Reshaping a nanobody against bacterial thioredoxin

The target was a bacterial thioredoxin, a small protein that reduces disulfides through a pair of cysteines. The site lay beside those cysteines, across several loops and a short helix.

Target sequence: MVLKFTDANFEDEVINSDMPVLVDFWAEWCGPCRMIAPIIERLAIDYLGQVKVGKLNVDENRETAIALGIMSIPTVMIFKDGKVLDTIIGYQPENVFREKIEKALKK

Starting nanobody: QVQLQESGGGLVQAGGSLRLSCAASGSGSTIMSAGWYRQAPGKQRELVAVITLKGTRYADSVKGRFTISRDNAKNTVYLQMDSLRPEDTAVYYCNALVEHVIAAYYWGQGTQVTVSS

A model of the two together, with the target as the first chain:
């Protein structure tokens, strides 16, 4: 299940999470964002209980995007212990996301 | 390269009106969403208005007085500011999410709005 992150819940759901969090920064009109959506859905299923997986709509939640320095979309960030551990910019194949998740689970 | 050009600022009497413009340059670029922000001396930058494909949103302090709009043919976003007050005095910045080769955020350089009493 892909969670919905917002400006209102980001601190509690992502920063204060006790497990790694993968955040997909997206917008509805963004074609490449739609291309990675199936990947994000599979990751949410496969890593249930190990990694919290969600998305944040940057049109609706501009404060978080600005505060994190998001320069382009799609961008995926992996958080661990309230810090950005990795950033994935643009479309990437699924194995790139899995490699970075696995890195986050080892630290 | 994509750049945002702001214009329309200036000095106006309280109760007056100004219209700010934010135009994106770059062949093939399209503003997908935009926001106007303002920063008064000694204060933090604050959101004024946002326009997306789904609609508009305003800060409480400007509701009913300011209107954000867009002209897709000109690749330009506007902020119509009516019933201006001295407390609206600030540098106004446009922030836009622009689709070109990539979808990226851009900031304008800012335009000064000064409202005299």
């Amino acid at each position: 299940m892909v969670l919905k992150f917002t400006d209102a819940n980001f601190e509690d759901e992502v920063i204060n999470s006790d497990m790694p969090v993968l955040v997909d920064f997206w917008a509805e009109w963004c074609g490449p964002c739609r291309m990675i959506a199936p990947i994000i859905e599979r990751l949410a299923i496969d890593y249930l209980g190990q990694v919290k997986v969600g998305k944040l709509n940057v049109d609706e939640n501009r404060e978080t995007a600005i505060a994190l320095g998001i320069m382009s979309i799609p961008t995926v960030m992996i958080f661990k212990d309230g810090k950005v551990l990795d950033t994935i910019i643009g479309y990437q194949p699924e194995n790139v996301f899995r490699e970075k998740i696995e890195k986050a689970l080892k630290k | 390269q994509v750049q945002l050009q702001e214009s329309g600022g200036g000095l106006v009497q309280a109760g007056g009106s100004l219209r700010l413009s934010c135009a994106a340059s770059g062949s093939g670029s399209t503003i997908m969403s935009a926001g106007w922000y303002r920063q008064a001396p000694g204060k933090q930058r604050e959101l004024v208005a946002v326009i997306t494909l789904k609609g508009t949103r305003y800060a409480d302090s400007v509701k009913g007085r300011f209107t954000i709009s867009r002209d897709n043919a000109k690749n330009t976003v506007y902020l119509q500011m009516d019933s201006l007050r001295p407390e609206d005095t600030a540098v106004y910045y446009c922030n836009a999410l622009v689709e070109h080769v990539i979808a990226a955020y851009y900031w304008g350089q800012g335009t000064q709005v000064t409202v005299s009493s």

Nothing was measured in the lab; structures and outcomes alike were computed. Numbering runs sequentially along each chain rather than by an antibody scheme.

On the target, the site ran from Trp29, past the acidic Glu28, Asp59 and Glu60, to the helical Arg62 and Ile66 and a loop spanning Ile70 to Ile73. The nanobody approached with all three CDRs and part of its framework. Each variant was built on and compared with the best design so far, the incumbent, and its substitutions were kept only if it did better.

With Ser33Arg in CDR1 and Leu97Thr in CDR3, the nanobody was predicted to bind far more loosely. Ser33 had hydrogen-bonded to the target's Asp59 and Arg62, and Leu97 had lain against its Trp29. The variant could not be placed reliably. A second arginine near Arg62 and a smaller, more polar partner for the tryptophan were both plausible causes.

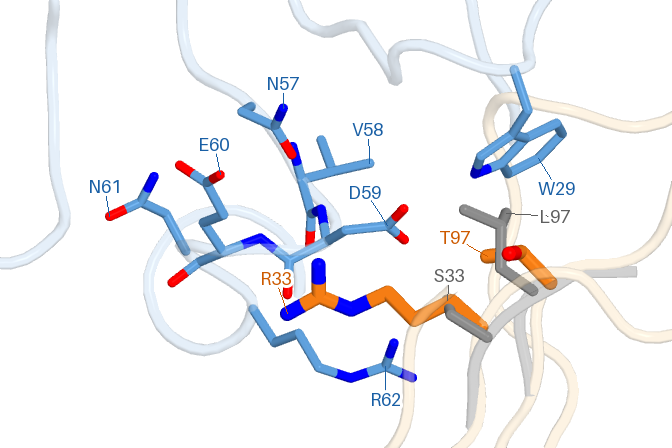
Ser33Arg and Leu97Thr laid onto the earlier pose, with old side chains gray, new ones orange and target residues, including Trp29, Asp59 and Arg62, blue. Dashes in these pictures mark polar contacts in a single prediction; the discussion ignores those that don't recur across predictions.

Glu99Asp in CDR3 tightened the modelled hold on the target, and this variant became the incumbent. Both the glutamate and the shorter aspartate rested against the target's Trp29, so the contacts did not explain the gain.

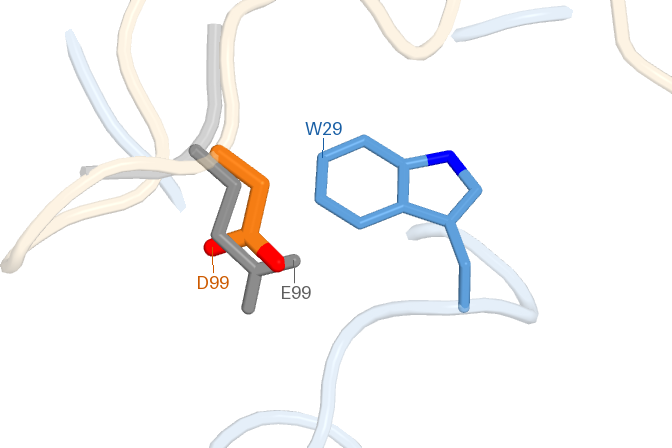
Glu99Asp beside the target's Trp29.

Tyr105Arg in CDR3 was computed to favor binding and was carried forward. The tyrosine had packed among the target's Val58, Ala65, Ile70 and Met71 and hydrogen-bonded to the Val58 backbone. Arginine instead lay along Ile66 and bonded to the Ile70 backbone, preserving the main-chain bond with Met71. The binder's Leu97 also picked up the target's Val58 and Asp59. Arginine's aliphatic stem and hydrogen-bonding tip may have suited a greasy surface edged with exposed backbone.

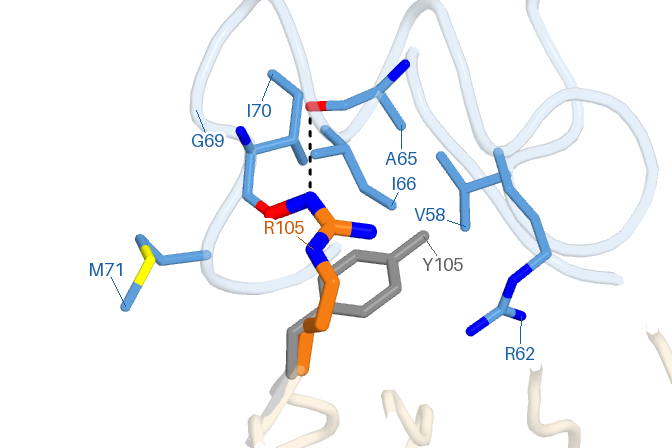
Tyr105Arg among the target's Val58, Ala65, Ile66, Ile70 and Met71.

When Asn95Ser, Ala96Pro and Ala103Gly were introduced into CDR3, the predicted verdict was severe impairment. Asn95 had hydrogen-bonded to the target's Arg62 through both side chain and backbone, while Ala96 only grazed it. Ala103 had packed against the target's Trp29 and Ile73 and paired with the Ile73 backbone. No dependable complex emerged, and the three effects could not be separated.

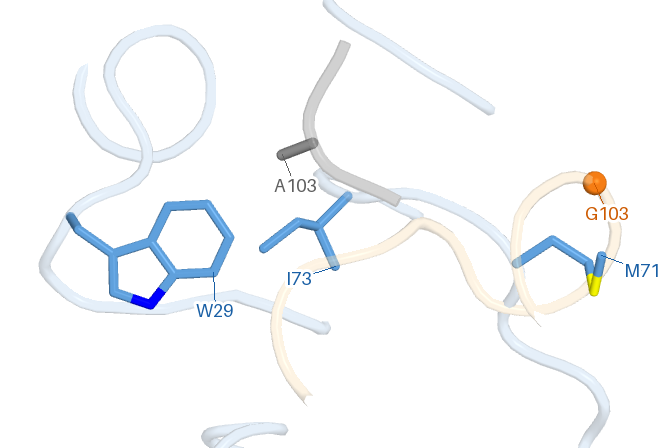
Ala103Gly laid onto the earlier pose, near the target's Trp29, Met71 and Ile73.

Ala103Gly alone was a large predicted loss, again leaving the binding mode uncertain. Glycine removes the methyl group that had touched the target's Trp29 and Ile73, and it makes a backbone more flexible. In the loop as it then stood, the packing or the restraint apparently mattered.

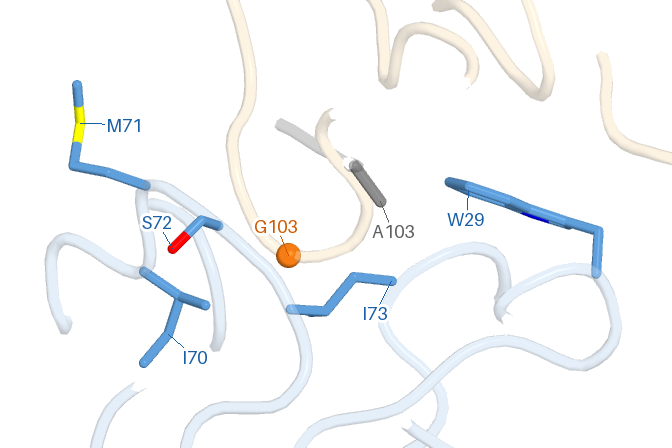
Ala103Gly laid onto the earlier pose, with the target's Trp29 and Ile70 to Ile73.

When Asn95Ala and Ala103Ser were applied, the interaction was expected to weaken sharply. No trustworthy pose was found. Alanine could not make the asparagine's side-chain bond to the target's Arg62, and serine brought a hydroxyl to a nonpolar contact with Trp29 and Ile73. Either might have been responsible.

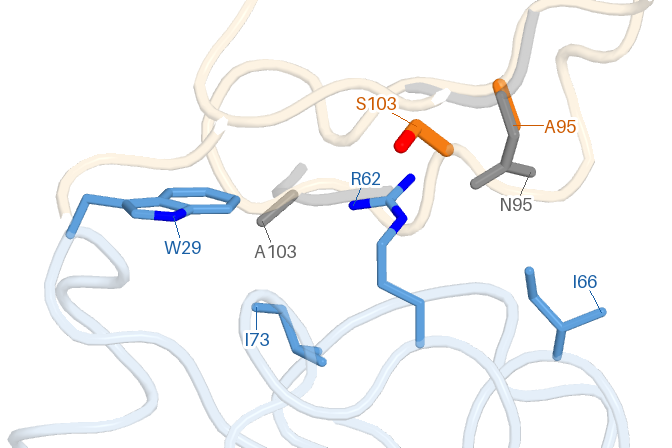
Ala103Ser and Asn95Ala laid onto the earlier pose, near the target's Trp29, Arg62, Ile66 and Ile73.

With Ile102Gly and Ala103Gly together, the nanobody was predicted to bind more tightly, giving a new incumbent. Ile102 had made no lasting contact, whereas Gly102 brushed the target's Trp29, Cys30, Pro32 and Ile73. Gly103 gave up the alanine's packing but kept the backbone bond to Ile73. Elsewhere, the binder's Tyr37 gained a hydrogen bond to the target's Arg62, its Leu53 met Trp29, and its Ala104 came away from Ser72. The substitution at 103 thus depended on its neighbor, perhaps because two glycines allowed a turn that one could not.

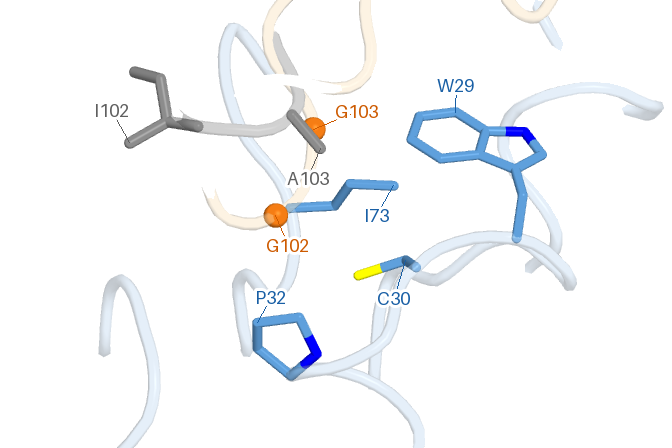
Ile102Gly and Ala103Gly beside the target's Trp29, Cys30, Pro32 and Ile73.

Lys54Arg in CDR2, combined with Gly103Asp, left the modelled hold far looser. Lys54 had formed a salt bridge with the target's Glu28, and Gly103 had paired with the Ile73 backbone. The variant had no convincing placement. Since arginine keeps the positive charge, an aspartate beside hydrophobic Ile73 was the likelier culprit, though neither was tested alone.

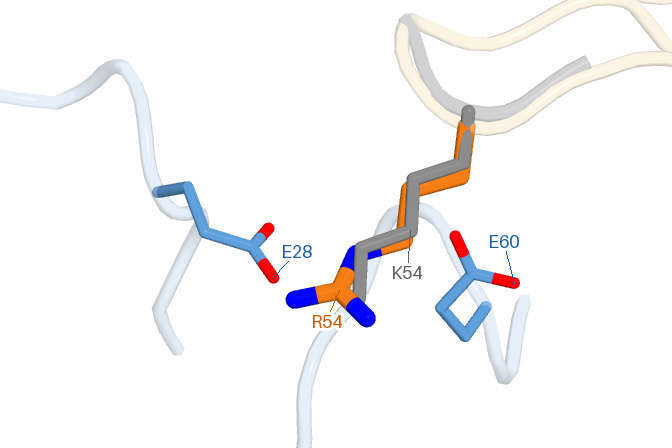
Lys54Arg laid onto the earlier pose, by the target's Glu28 and Glu60.

Met32Lys in CDR1 with Gly103Ala was computed to be strongly unfavorable. Lysine packed against the target's Trp29 as methionine had, and alanine regained its contacts with Trp29 and Ile73 while keeping the backbone bond. The contacts therefore offered no clear explanation; the added charge or a stiffer turn could have carried the cost.

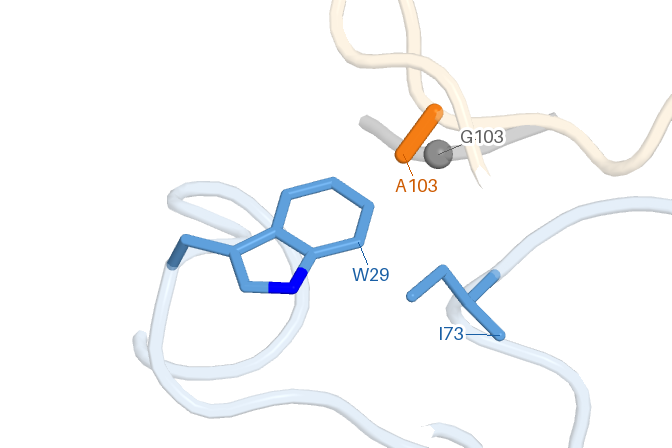
Gly103Ala against the target's Trp29 and Ile73.

For Asn95Met, the predicted verdict was marked impairment, and the complex could no longer be modelled with confidence. This single substitution replaced an amide bonded to the target's Arg62 with a longer, nonpolar chain, suggesting that the arginine needed a polar partner here.

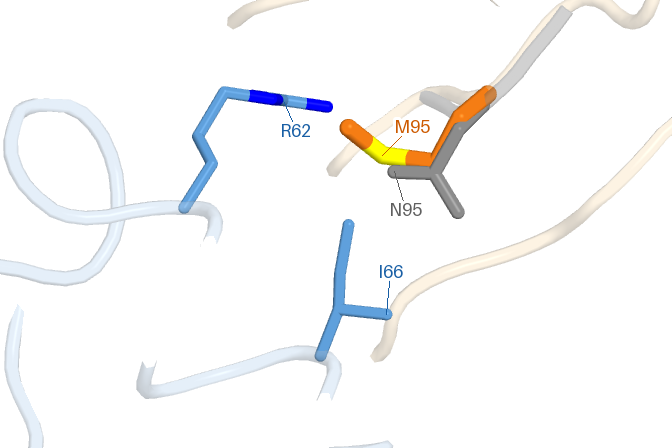
Asn95Met laid onto the earlier pose, near the target's Arg62 and Ile66.

Ala104Lys with Arg105Phe was a predicted gain, and both passed into the incumbent. Position 104 only skimmed the target's Met71 and Ser72, before and after. Arg105, though bonded to the Ile70 backbone, had by now been sitting close to the like-charged Arg62 of the target. Phenylalanine packed among Val58, Ala65, Ile70 and Met71 and retained the main-chain bond to Met71. The binder's Tyr37 lost its bond to Arg62, and its Leu97 left Val58. Hydrophobic packing and relief of repulsion were an attractive explanation, but a contribution from the lysine could not be excluded.

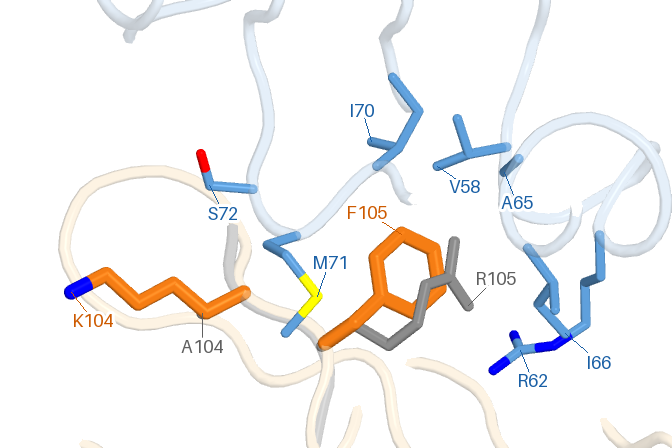
Arg105Phe and Ala104Lys with the target's Val58, Arg62, Ala65, Ile70, Met71 and Ser72.

With Asn95Tyr, the association was expected to weaken greatly. Tyrosine kept the backbone bond to the target's Arg62 but traded the side-chain bond for packing against Arg62 and Ile66. The binder's Thr52 lost touch with the target's Asp59, and its Phe105 with Ala65, as though the ring had nudged the surfaces apart.

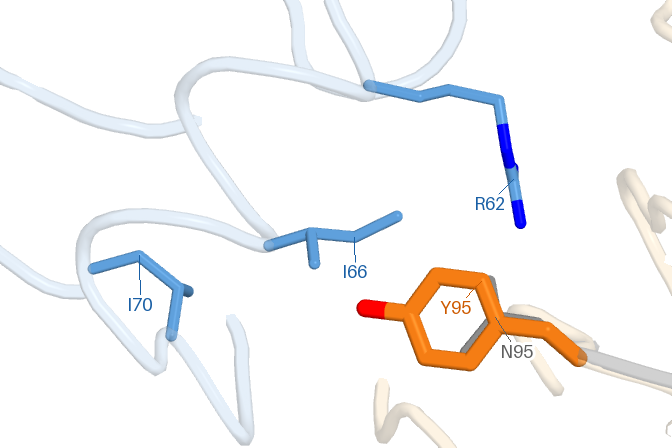
Asn95Tyr against the target's Arg62, Ile66 and Ile70.

Carrying Ser33Gly and Ala34Ile in CDR1 along with Gly103Pro, the nanobody was predicted to bind much more loosely. No credible pose resulted. Glycine removed the hydroxyl that had faced the target's Asp59 and Arg62, and isoleucine added bulk where Ala34 had scarcely reached Arg62. Proline, which lacks an amide hydrogen and restricts the backbone, could have disrupted the pairing with Ile73.

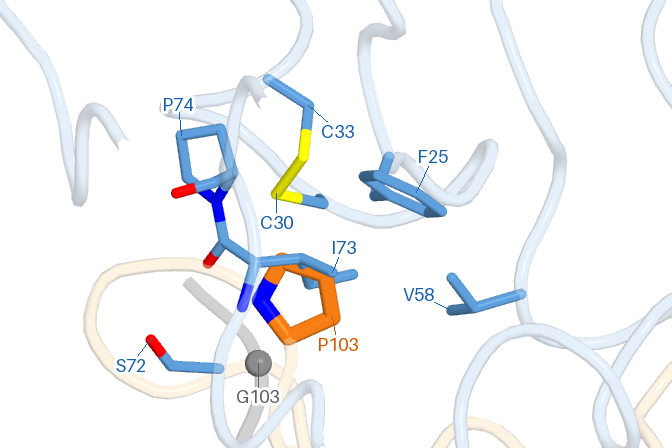
Gly103Pro laid onto the earlier pose, near the target's Cys30, Ser72, Ile73 and Pro74.

Asn95Gly loosened the modelled hold, though less drastically than the other lone substitutions at this position. Both hydrogen bonds to the target's Arg62 gave way to a glancing contact, and the binder's Phe105 left the target's Ala65. The binder's Tyr37 bonded to Arg62 again, which, together with the absence of added bulk, may have softened the loss.

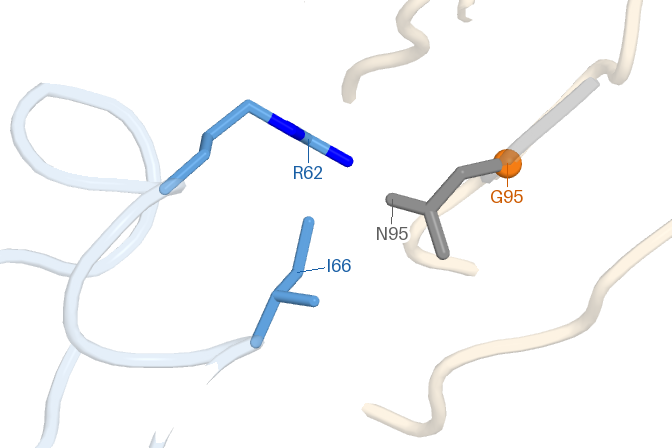
Asn95Gly near the target's Arg62 and Ile66.

Asp99Glu with Phe105Tyr, restoring both starting residues, was computed to be unfavorable. Position 99 stayed against the target's Trp29. Tyrosine held on to Ile70 and Met71 but lost Val58 and Ala65, while the binder's Leu97 gained the target's Ile73. The hydroxyl may have kept the ring from seating as well, although glutamate had also been the poorer residue at 99 earlier.

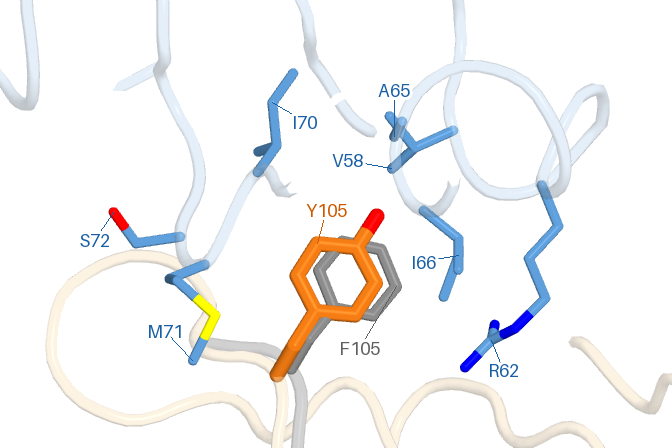
Phe105Tyr with the target's Val58, Ala65, Ile70 and Met71.

When Gly35Phe in CDR1 and Leu97Tyr were introduced, the predicted verdict was heavy impairment. Gly35 had hardly reached the target's Arg62, whereas phenylalanine pressed on Asp59 and Arg62. Tyr97 kept leucine's contact with Trp29, added Ser72 and Ile73, and bonded to the Ile73 backbone. The binder's Lys54 also packed against the target's Glu28. However, the binder's Ser33 and Val50 lost their contacts with Arg62, and its Tyr37 left Ile66. The two rings seemed to make their new contacts by displacing established ones.

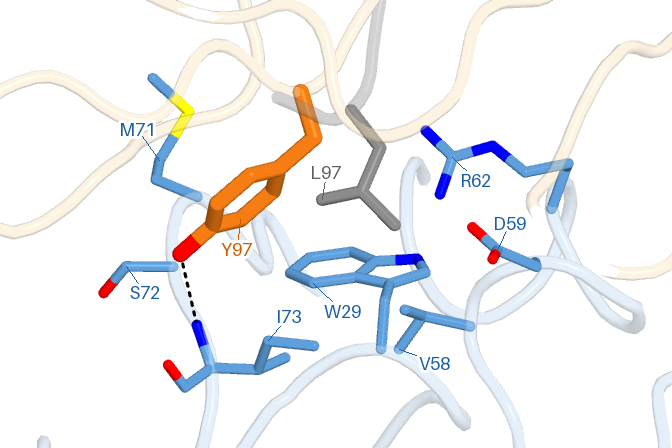
Leu97Tyr among the target's Trp29, Ser72 and Ile73.

Asn95Asp, Ala96Ile and Asp99Pro together were a predicted gain and were adopted. Aspartate turned the asparagine's hydrogen bonding with the target's Arg62 into a salt bridge. Ile96, like alanine, only grazed Arg62, and Pro99 took over the contact with Trp29, while the binder's Phe105 slipped off the target's Ala65. An asparagine-sized residue of complementary charge made good chemical sense, and proline may have steadied the loop, but no substitution was isolated.

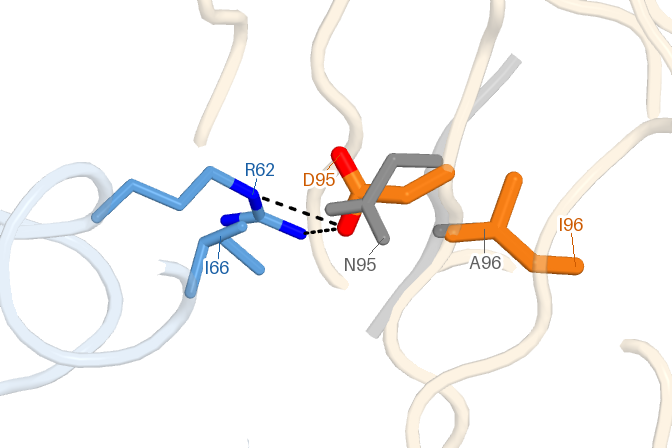
Asn95Asp and Ala96Ile beside the target's Arg62 and Ile66.

When Gly102Thr was applied, the interaction was expected to weaken substantially. Glycine had brushed the target's Trp29, Cys30, Pro32 and Ile73; threonine made equally light contacts, shifted to Ser72, Ile73 and Pro74. A beta-branched residue, like the original isoleucine, probably suited the turn poorly when glycine followed it.

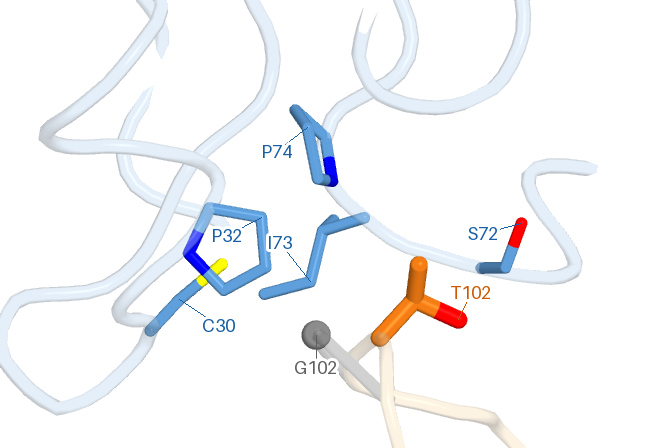
Gly102Thr near the target's Cys30, Pro32, Ser72, Ile73 and Pro74.

The best design was therefore the incumbent carrying Asn95Asp, Ala96Ile, Glu99Pro, Ile102Gly, Ala103Gly, Ala104Lys and Tyr105Phe, all in CDR3. Its interface was modelled with confidence, and its predicted binding was far better than that of the starting nanobody.

Final nanobody: QVQLQESGGGLVQAGGSLRLSCAASGSGSTIMSAGWYRQAPGKQRELVAVITLKGTRYADSVKGRFTISRDNAKNTVYLQMDSLRPEDTAVYYCDILVPHVGGKFYWGQGTQVTVSS

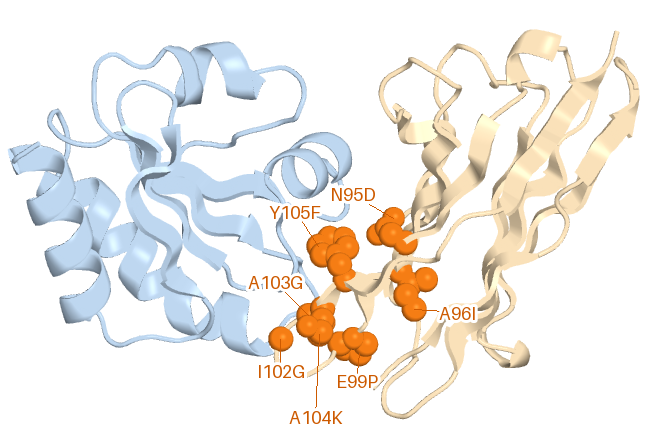
The final complex, with the target pale blue, the binder pale orange and side chains that differ from the start as orange spheres.

The predictions favored a compact polar partner for the target's Arg62: Asp95 in the best design, supported by Ser33, which also bonded to Asp59. They favored nonpolar surface around the target's Trp29, supplied by the binder's Met32, Leu53, Leu97 and Pro99, and a hydrophobic ring at 105 against the target's Val58, Ile66, Ile70 and Met71. Main-chain bonds from binder positions 103 and 105 to the target's Ile73 and Met71 persisted through every improvement, with glycines at 102 and 103 favored as a pair. At the edges, the binder's Lys54 paired with the target's Glu28 and Glu60, while framework Tyr37 and Trp107 covered Ile66.

The predictions argued against a bulky, nonpolar or absent side chain at 95, and against breaking up the glycine pair. Less certainly, because those substitutions came in combinations, they also disfavored enlarging binder positions 33 to 35 near the target's Arg62, or replacing Met32 or Leu97 with more polar residues beside its Trp29.